The target was the DUF1376 domain-containing protein from Candidatus Liberibacter solanacearum.

Target sequence: MVNNRPWYKRYPADFISGVLELTLEQKGAYSIIIDLMYDRGGALPDNDKYIAGVCGCSIRKWRSIRIVLEKANKIFSKEGIFIIIALKKR

Starting antibody Fv, numbered sequentially along each chain: VH: EVQLVQSGAEVKKPGESLKISCKGSGYSYTSFTISWVRQMPGKGLEWMGFIFHDVDFINYAPSFQGQVTISADKSISTAYLQWSSLKASDTAMYYCARLRVGRGVFVLDSWGQGTLVTVSS VL: DIQMTQSPSSLSASVGDRVTITCRASQSILSDLAWYQQKPGKAPKLLIYAASSLQSGVPSRFSGSGSGTDFTLTISSLQPEDFATYYCQQTFKFPFTFGQGTKVEIK

Predicted starting complex, target first:
Amino acid sequence: MVNNRPWYKRYPADFISGVLELTLEQKGAYSIIIDLMYDRGGALPDNDKYIAGVCGCSIRKWRSIRIVLEKANKIFSKEGIFIIIALKKR
Amino acid sequence: EVQLVQSGAEVKKPGESLKISCKGSGYSYTSFTISWVRQMPGKGLEWMGFIFHDVDFINYAPSFQGQVTISADKSISTAYLQWSSLKASDTAMYYCARLRVGRGVFVLDSWGQGTLVTVSS
Amino acid sequence: DIQMTQSPSSLSASVGDRVTITCRASQSILSDLAWYQQKPGKAPKLLIYAASSLQSGVPSRFSGSGSGTDFTLTISSLQPEDFATYYCQQTFKFPFTFGQGTKVEIK
């Protein structure tokens, strides 16, 4: 039996610096999405219902947070594939 | 309509290097997401990994990590699979397939014709 | 890694038969499952995605059902061109593993 739990390195100063201007909700959602991306192997289908469910909020709330995260260049979607900018550096 | 055309069959000896190709047409060149799938003779399909070249993202299945290199050249819409030192156990059919999202999930919706790689002494 | 187990490994059937193939995931994959058909010497062809959505150009006699861990591909009335090997694949979490395949043969 193999326990294949993914893990990743995070640099606290870089993370804190990158999220300073986000609200508590936005920081929380972003943190969960990073963990979700790593857990699923680095990319997600662009599915607002699924992401809202994992974040524990309504689809409407998630969409409002998404707009902020996209404008802040923290996440983006291309051709239905949702990715986090920080993962590009791997 | 998406079309994937793979390079021709290869006959190689153990220890030789090899790079096979998968050229795409009929879809946007700004997003280039290709999976590689192995099928050993008489066996099932094995997902090897994929590349999302536009953002320099590659994911390998654990059993293929360090065994092959997946790469791409977006300017000619071509993905590659390469070995630095082939083994007889690399004898197989290799398919490329386009990864897309449909109804909120990933799927391999278009497949290349396959490249047969034979490695024997 | 998520293991995908198909049942049966092979079956024999006649034209017109209803054929059912099952696929079980080792953990929940929600509805992130695809079914493929492969004929000898040919590339796999997508039939069903998202567990139950029929790919464009695929005959309506093919259908898929299930969610979570248990999934089914059904061919309502088997045709001569349906004798092939069928594979399920989960696309919930990397690596996107396939089932071992089910060969459908003429009786």

All structures were computed, and every effect on binding was judged from how a model rated the predicted interface, without any measurement.

The first candidate combined heavy-chain Phe57Tyr with light-chain Phe92Trp and was inferior to its parent, the starting design, by the score. Phe57, in CDR-H2, had rested against target Gly42. Tyr57 kept that contact, reached target Ile83 and Leu87, and hydrogen-bonded to the backbone of target Gly41. In CDR-L3, Trp92 preserved the packing and backbone hydrogen bond with target Arg40 and also touched target Tyr50. These added contacts did not explain the predicted loss, and neither mutation was retained.

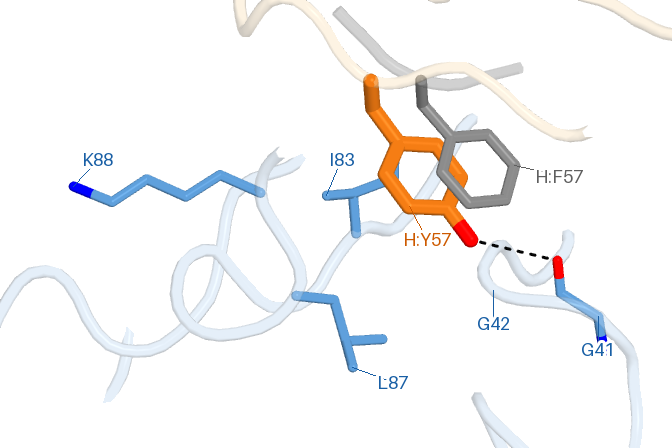
Heavy-chain Phe57Tyr is shown with the old side chain in gray, the new one in orange, and target residues including Gly41, Gly42, Ile83 and Leu87 in blue. Throughout, dashed lines are the polar contacts of just the one model drawn; a bond that most other predictions lack is treated as absent in the text.

Heavy-chain Gly104Phe with light-chain Phe96Leu was predicted to be advantageous. Gly104, in CDR-H3, had only grazed target Pro45 and Asn47, whereas the new ring packed against Asn47. Light-chain position 96 had no stable target contact with either residue. Elsewhere, heavy-chain Ser31, Phe52 and Val101 gained contacts with target Lys78, Phe76 and Ile81, respectively, while light-chain Leu30 left target Tyr50. Covering more of the target loop with a large side chain may have helped, although the mutations were not tested separately. This candidate became the parent.

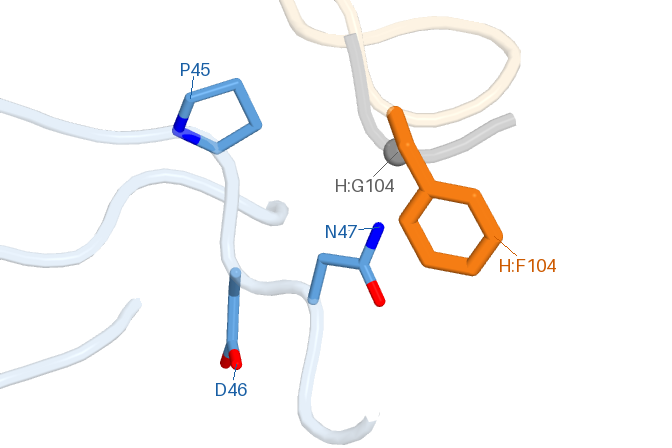
Heavy-chain Gly104Phe is shown beside target Pro45, Asp46 and Asn47.

Pairing heavy-chain Ser31Arg with heavy-chain Phe57Tyr produced a large predicted loss. In the parent, Ser31 of CDR-H1 lay against target Lys78 and Glu79, and Phe57 contacted target Gly42, Ile83, Leu87 and Lys88. The candidate could not be placed reliably on the target, so its contacts were unknown. A long, positive arginine may have been poorly accommodated beside Lys78. The parent was kept.

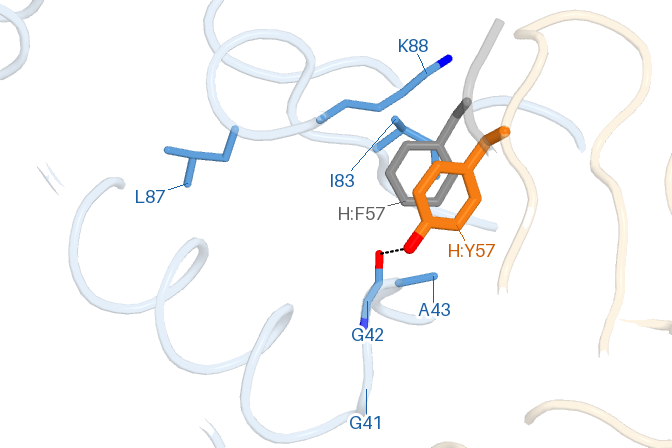
Heavy-chain Phe57Tyr is drawn with nearby target residues, including Gly42, Ile83, Leu87 and Lys88.

Heavy-chain Ile58Met together with light-chain Phe94Leu was computed to be strongly unfavorable. Ile58 had made only marginal contact with target Arg90. Phe94, in CDR-L3, had been more closely engaged, with a backbone-to-backbone hydrogen bond to target Arg40 and packing against target Gly41 and Ala43. No dependable binding mode emerged, and both mutations were dropped. Leucine is hydrophobic but branched, and may have fitted this glycine-rich loop less well than a flat ring.

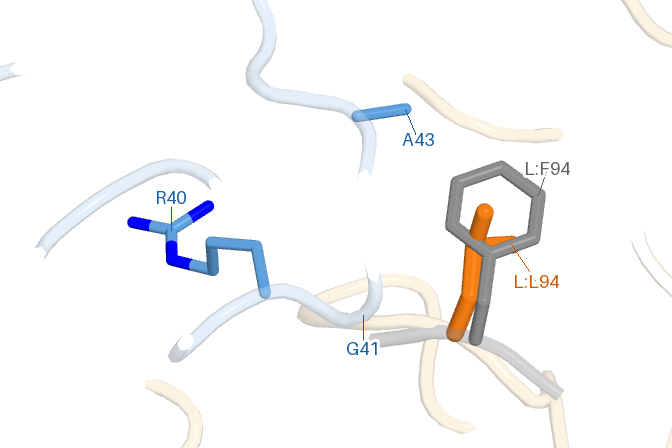
Light-chain Phe94Leu is shown with target Arg40, Gly41 and Ala43.

The next candidate carried heavy-chain Phe57Tyr and Arg103Asp, and was superior to the parent by the score. Tyr57 hydrogen-bonded to the backbone of target Gly42 and packed against Gly42 and Lys88, although the contacts of Phe57 with Ile83 and Leu87 lapsed. Position 103, in CDR-H3, did not consistently touch the target before or after its charge reversal. Heavy-chain Ser31, Val55 and Val101 lost some packing, and heavy-chain Lys74 approached the like-charged target Lys78. The new hydrogen bond may have contributed, but Tyr57 had also appeared in inferior candidates, so its effect could not be separated from that of its partner. Both mutations were carried forward.

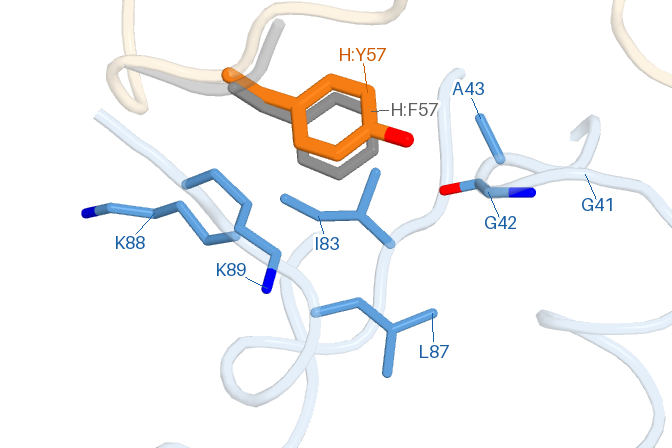
Heavy-chain Phe57Tyr is shown near target Gly41, Gly42, Ala43 and Lys88.

With heavy-chain Phe52Asn and light-chain Phe92Asp, the antibody was expected to be a much weaker binder. Phe52, in CDR-H2, had packed against Phe76, Lys78 and Ile81 on the target's strands, while Phe92 had lain against target Arg40 and hydrogen-bonded to it through the backbone. The modelled complex was too uncertain to yield new contacts. Exchanging both rings for small polar groups probably removed nonpolar packing that a possible Asp92–Arg40 charge pair could not replace. The candidate was discarded.

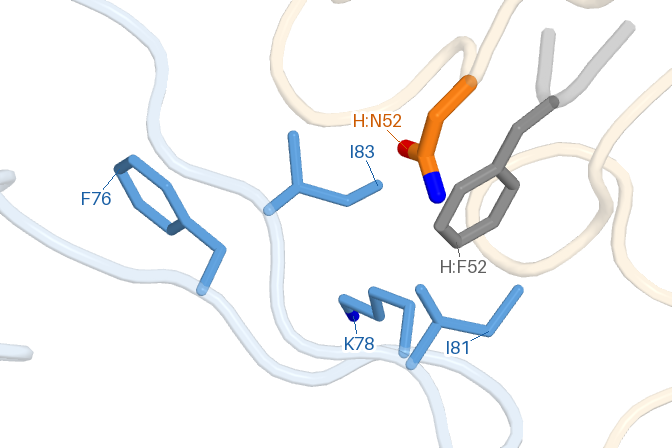
Heavy-chain Phe52Asn is shown with target Phe76, Lys78, Ile81 and Ile83.

Heavy-chain Phe52Met plus light-chain Lys93Asp was predicted to be severely damaging. Methionine kept position 52 hydrophobic but removed the ring that had faced target Phe76, Lys78 and Ile81. Lys93, in CDR-L3, had formed a salt bridge with target Asp39, hydrogen-bonded to its backbone and packed against target Arg40. Aspartate would be expected to turn that attraction into repulsion. The candidate had no reliable docking arrangement in which to check either explanation, and the parent stood.

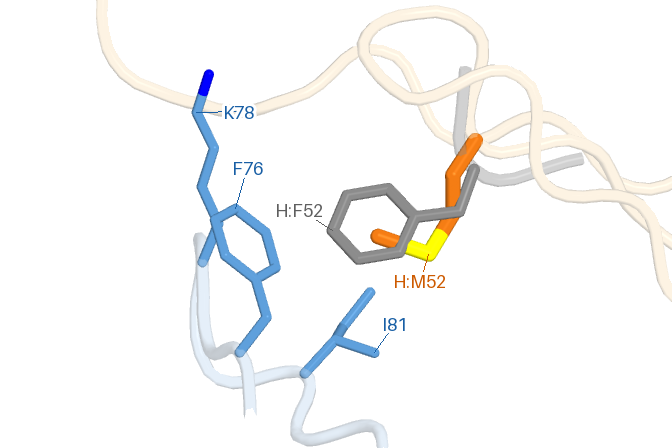
Heavy-chain Phe52Met is overlaid on the parent's pose beside target Phe76, Lys78 and Ile81.

A large predicted loss followed heavy-chain Tyr57Phe and Phe106Asp. The reversion at position 57 removed the hydroxyl from a residue that had hydrogen-bonded to target Gly42. Phe106, in CDR-H3, had packed against target Ala43, Leu44, Pro45 and Ile81, and the candidate's own position on the target remained unresolved. Because Phe57 had been compatible with earlier parents, placing a charge on this nonpolar patch was the more likely cause. Neither change was adopted.

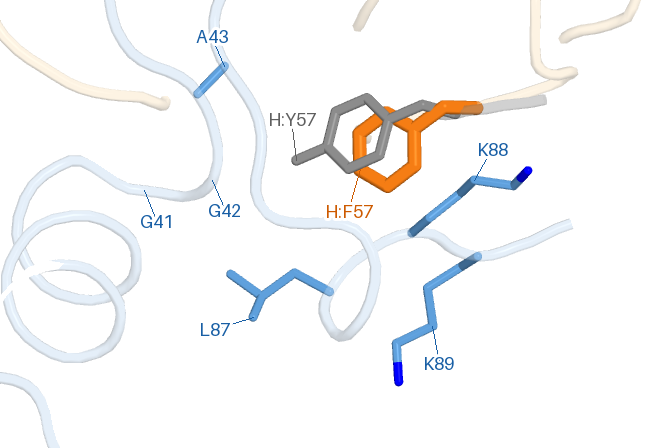
Heavy-chain Tyr57Phe is superimposed on the parent's pose near target Gly41, Gly42, Leu87 and Lys88.

The light-chain mutations Asp32Pro and Phe92Leu were computed to be unfavorable. Asp32, in CDR-L1, had formed a salt bridge with target Arg40, whereas Pro32 made no lasting target contact. Leu92 still packed against Arg40 but lacked the backbone hydrogen bond of Phe92. Heavy-chain Val55 and Phe104 also lost contact with target Ile83 and Asp46, respectively. A looser hold on Arg40 was a plausible explanation, and the parent was retained.

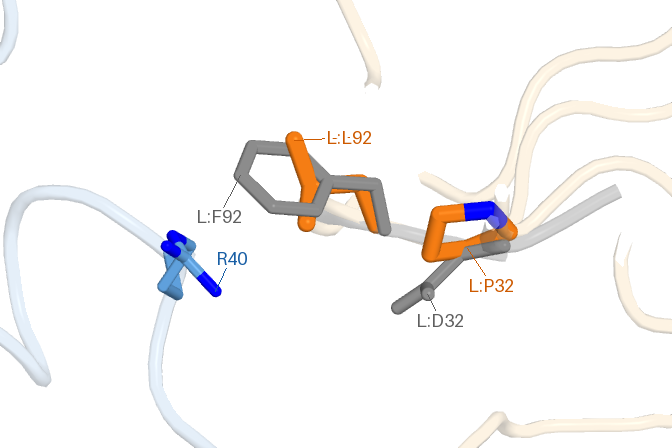
Light-chain Phe92Leu and Asp32Pro are shown around target Arg40.

Heavy-chain Asp54Ala combined with heavy-chain Val107Phe gave a predicted gain. Asp54, in CDR-H2, had packed against target Lys78 and formed a salt bridge with it; Ala54 packed against target Phe76 instead. Position 107 had no persistent target contact in either form, and heavy-chain Lys74 no longer lay close to target Lys78. The salt bridge was therefore dispensable in this setting. A small nonpolar residue may have suited the surface at Phe76, though an indirect effect of Phe107 on CDR-H3 was also possible. This candidate replaced the parent.

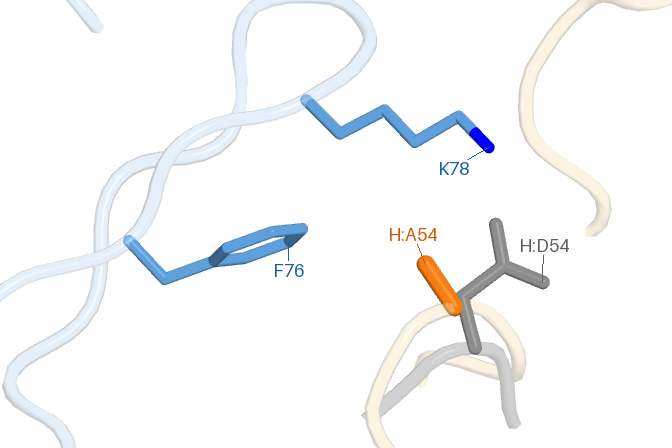
Heavy-chain Asp54Ala is shown with target Phe76 and Lys78.

Heavy-chain Ser31Asp and His53Leu were predicted to be tolerated, with essentially no change in score. Ser31 had touched target Glu79. Asp31 packed against both Lys78 and Glu79, forming a salt bridge with the lysine while bringing its negative charge near the glutamate. Neither histidine nor leucine at position 53 steadily engaged the target. The added salt bridge brought no net advantage, and the parent remained in place.

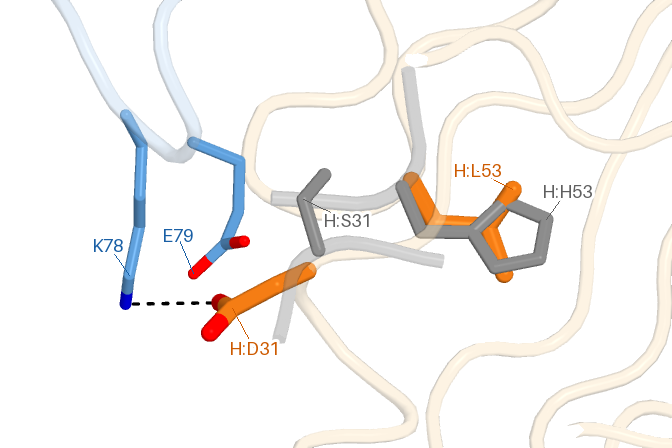
Heavy-chain Ser31Asp and His53Leu are drawn with target Lys78 and Glu79.

Heavy-chain Tyr29Phe with Ser31Asp was computed to be neutral. Position 29, in CDR-H1, lacked a regular target contact with or without its hydroxyl. In place of the packing of Ser31 against target Glu79, Asp31 again bridged to target Lys78 while lying near the like charge of Glu79. The mutations were not carried forward.

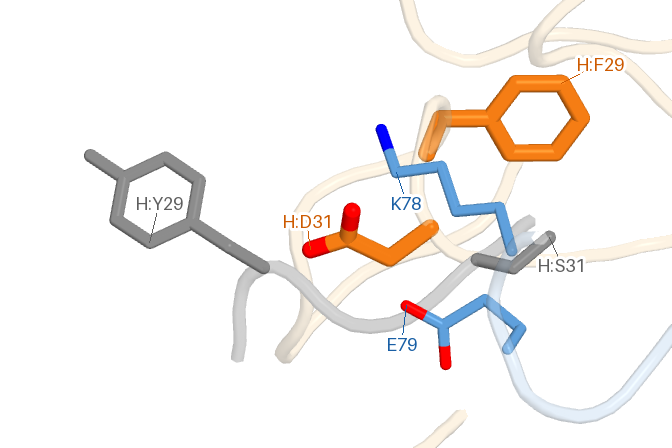
Heavy-chain Ser31Asp and Tyr29Phe are shown with target Lys78 and Glu79.

The candidate bearing heavy-chain Tyr57Asn and light-chain Asp32Asn was far inferior by the score. In this parent, Tyr57 hydrogen-bonded to the target Gly42 backbone and packed against Gly42, Ile83, Leu87 and Lys88, while Asp32 paired with target Arg40. The prediction did not settle on a credible complex. Asparagine can form hydrogen bonds, but it offered neither the broad ring at position 57 nor the charge at position 32, and either deficit could have mattered. The parent was unchanged.

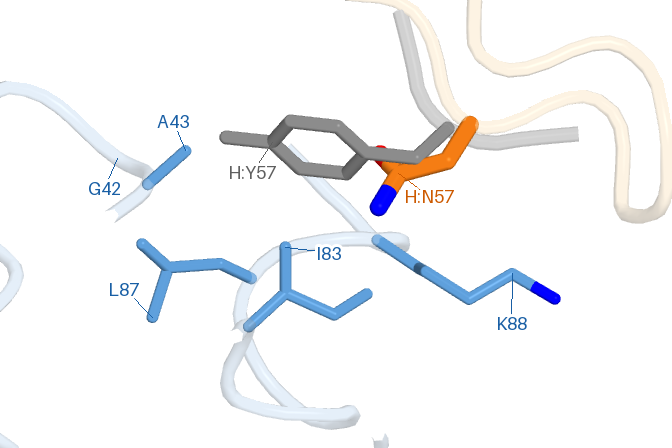
Heavy-chain Tyr57Asn is placed on the parent's pose with target Gly42, Ala43, Ile83, Leu87 and Lys88.

Heavy-chain Ser31Asp with light-chain Leu30Ile was expected to bind about as well as the parent. Light-chain position 30 made no sustained target contact with either isomer. Asp31 sat near the negative charge of target Glu79, which Ser31 had touched, this time without a salt bridge to Lys78. The similar outcome with and without that bridge suggested that it counted for little. This pair was also set aside.

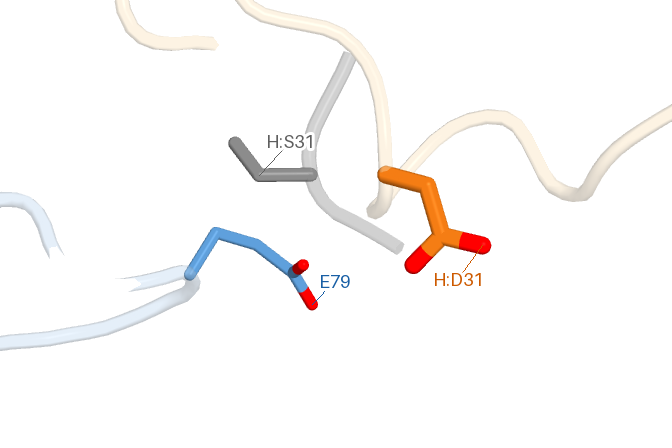
Heavy-chain Ser31Asp is shown next to target Glu79.

Heavy-chain Tyr29His and light-chain Phe94Asn were predicted to be highly damaging. His29, like Tyr29, had no consistent contact with the target. Asn94 preserved the backbone hydrogen bond to target Arg40 and the contact with Gly41, but lost the packing of Phe94 against Ala43. This suggested that the backbone bond was insufficient without a well-fitting side chain, although an indirect effect of His29 could not be excluded. The candidate was not kept.

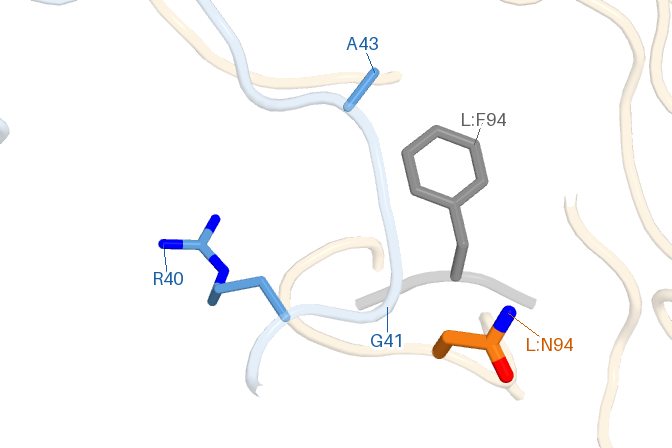
Light-chain Phe94Asn is shown against target Arg40, Gly41 and Ala43.

Combining heavy-chain Val105Ser with light-chain Phe94Tyr led to a large predicted loss. Both residues at position 105 only brushed target Pro45. Tyr94 retained the contacts of Phe94, added packing against target Gly42 and hydrogen-bonded to the backbone of target Ala43. However, heavy-chain Val55 and Tyr57 lost their hydrogen bonds to target Lys88 and Gly42, respectively, and heavy-chain Phe104 left target Asp46. Accommodating the hydroxyl may have disturbed the wider interface, or Ser105 may have altered CDR-H3. The parent was again retained.

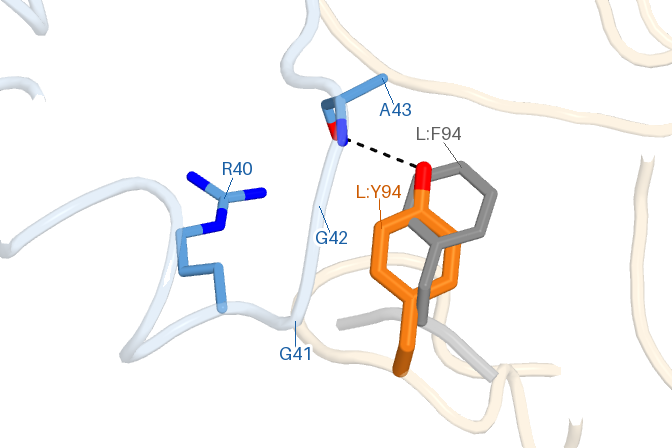
Light-chain Phe94Tyr is shown with target Arg40, Gly41, Gly42 and Ala43.

Heavy-chain Ser31Tyr with Phe106Trp was computed to be markedly unfavorable. Tyr31 added target Lys78 to the Glu79 contact of Ser31, and Trp106 met the same target residues as Phe106: Ala43, Leu44, Pro45 and Ile81. Light-chain Lys93 exchanged packing against target Asp39 for a hydrogen bond to its backbone. These contacts did not account for the size of the predicted loss, though either larger side chain may have fitted poorly. Neither mutation was kept.

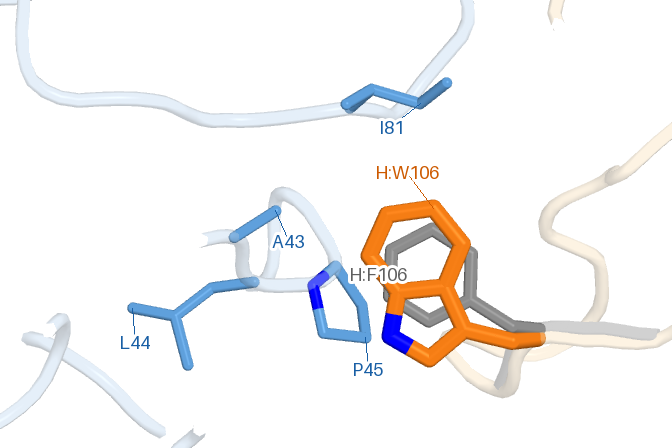
Heavy-chain Phe106Trp is shown with target Ala43, Leu44, Pro45 and Ile81.

The best design overall was thus the last parent, which carried heavy-chain Asp54Ala, Phe57Tyr, Arg103Asp, Gly104Phe and Val107Phe, and light-chain Phe96Leu. It was far superior to the starting design by the score, and its interface was predicted with confidence.

Final sequence: VH: EVQLVQSGAEVKKPGESLKISCKGSGYSYTSFTISWVRQMPGKGLEWMGFIFHAVDYINYAPSFQGQVTISADKSISTAYLQWSSLKASDTAMYYCARLRVGDFVFFLDSWGQGTLVTVSS VL: DIQMTQSPSSLSASVGDRVTITCRASQSILSDLAWYQQKPGKAPKLLIYAASSLQSGVPSRFSGSGSGTDFTLTISSLQPEDFATYYCQQTFKFPLTFGQGTKVEIK

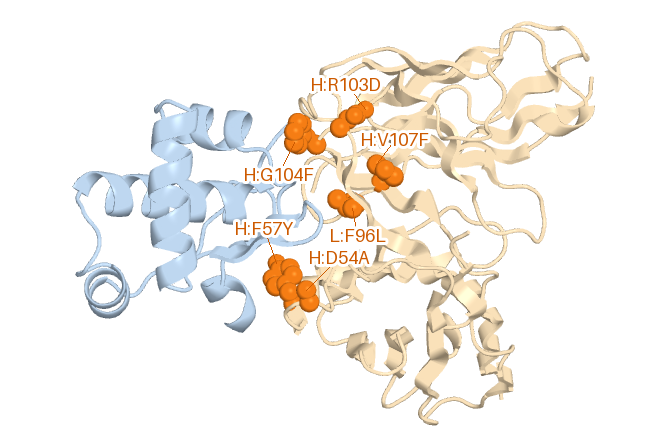
The whole final complex is shown with the target in pale blue, the antibody in pale orange, and side chains that differ from the start as orange spheres.

On this target, the predictions favored aromatic side chains over the loop from Gly41 to Asn47 and the neighboring nonpolar strand surface. Heavy-chain Phe52 covered target Phe76, Lys78, Ile81 and Ile83, with the small nonpolar heavy-chain Ala54 and Val55 also against Phe76. Heavy-chain Phe106 lay on target Ala43, Leu44, Pro45 and Ile81, heavy-chain Phe104 on Asp46 and Asn47, and light-chain Phe94 on Gly41 and Ala43. Heavy-chain Tyr57 packed against target Ile83, Leu87 and Lys88, and it and heavy-chain Asn59 hydrogen-bonded to the target backbone at Gly42 and Gly41, respectively. The favored charges were light-chain Asp32 opposite target Arg40 and light-chain Lys93 opposite target Asp39, with light-chain Phe92 and Phe94 also holding Arg40 through backbone hydrogen bonds.

The predictions disfavored candidates that removed or reversed those charges, put small polar residues in place of the contacting rings, or placed a large residue at heavy-chain position 31, where serine or aspartate sufficed. Even conservative replacements for heavy-chain Phe52 and Phe106 or light-chain Phe92 and Phe94 occurred only in inferior candidates, and a salt bridge to target Lys78 offered no evident benefit. Since mutations were always introduced in pairs, each single-position preference remained an inference. Overall, the predictions favored keeping the phenylalanine contacts and the charge pairs at target Asp39 and Arg40 intact while varying the positions around them.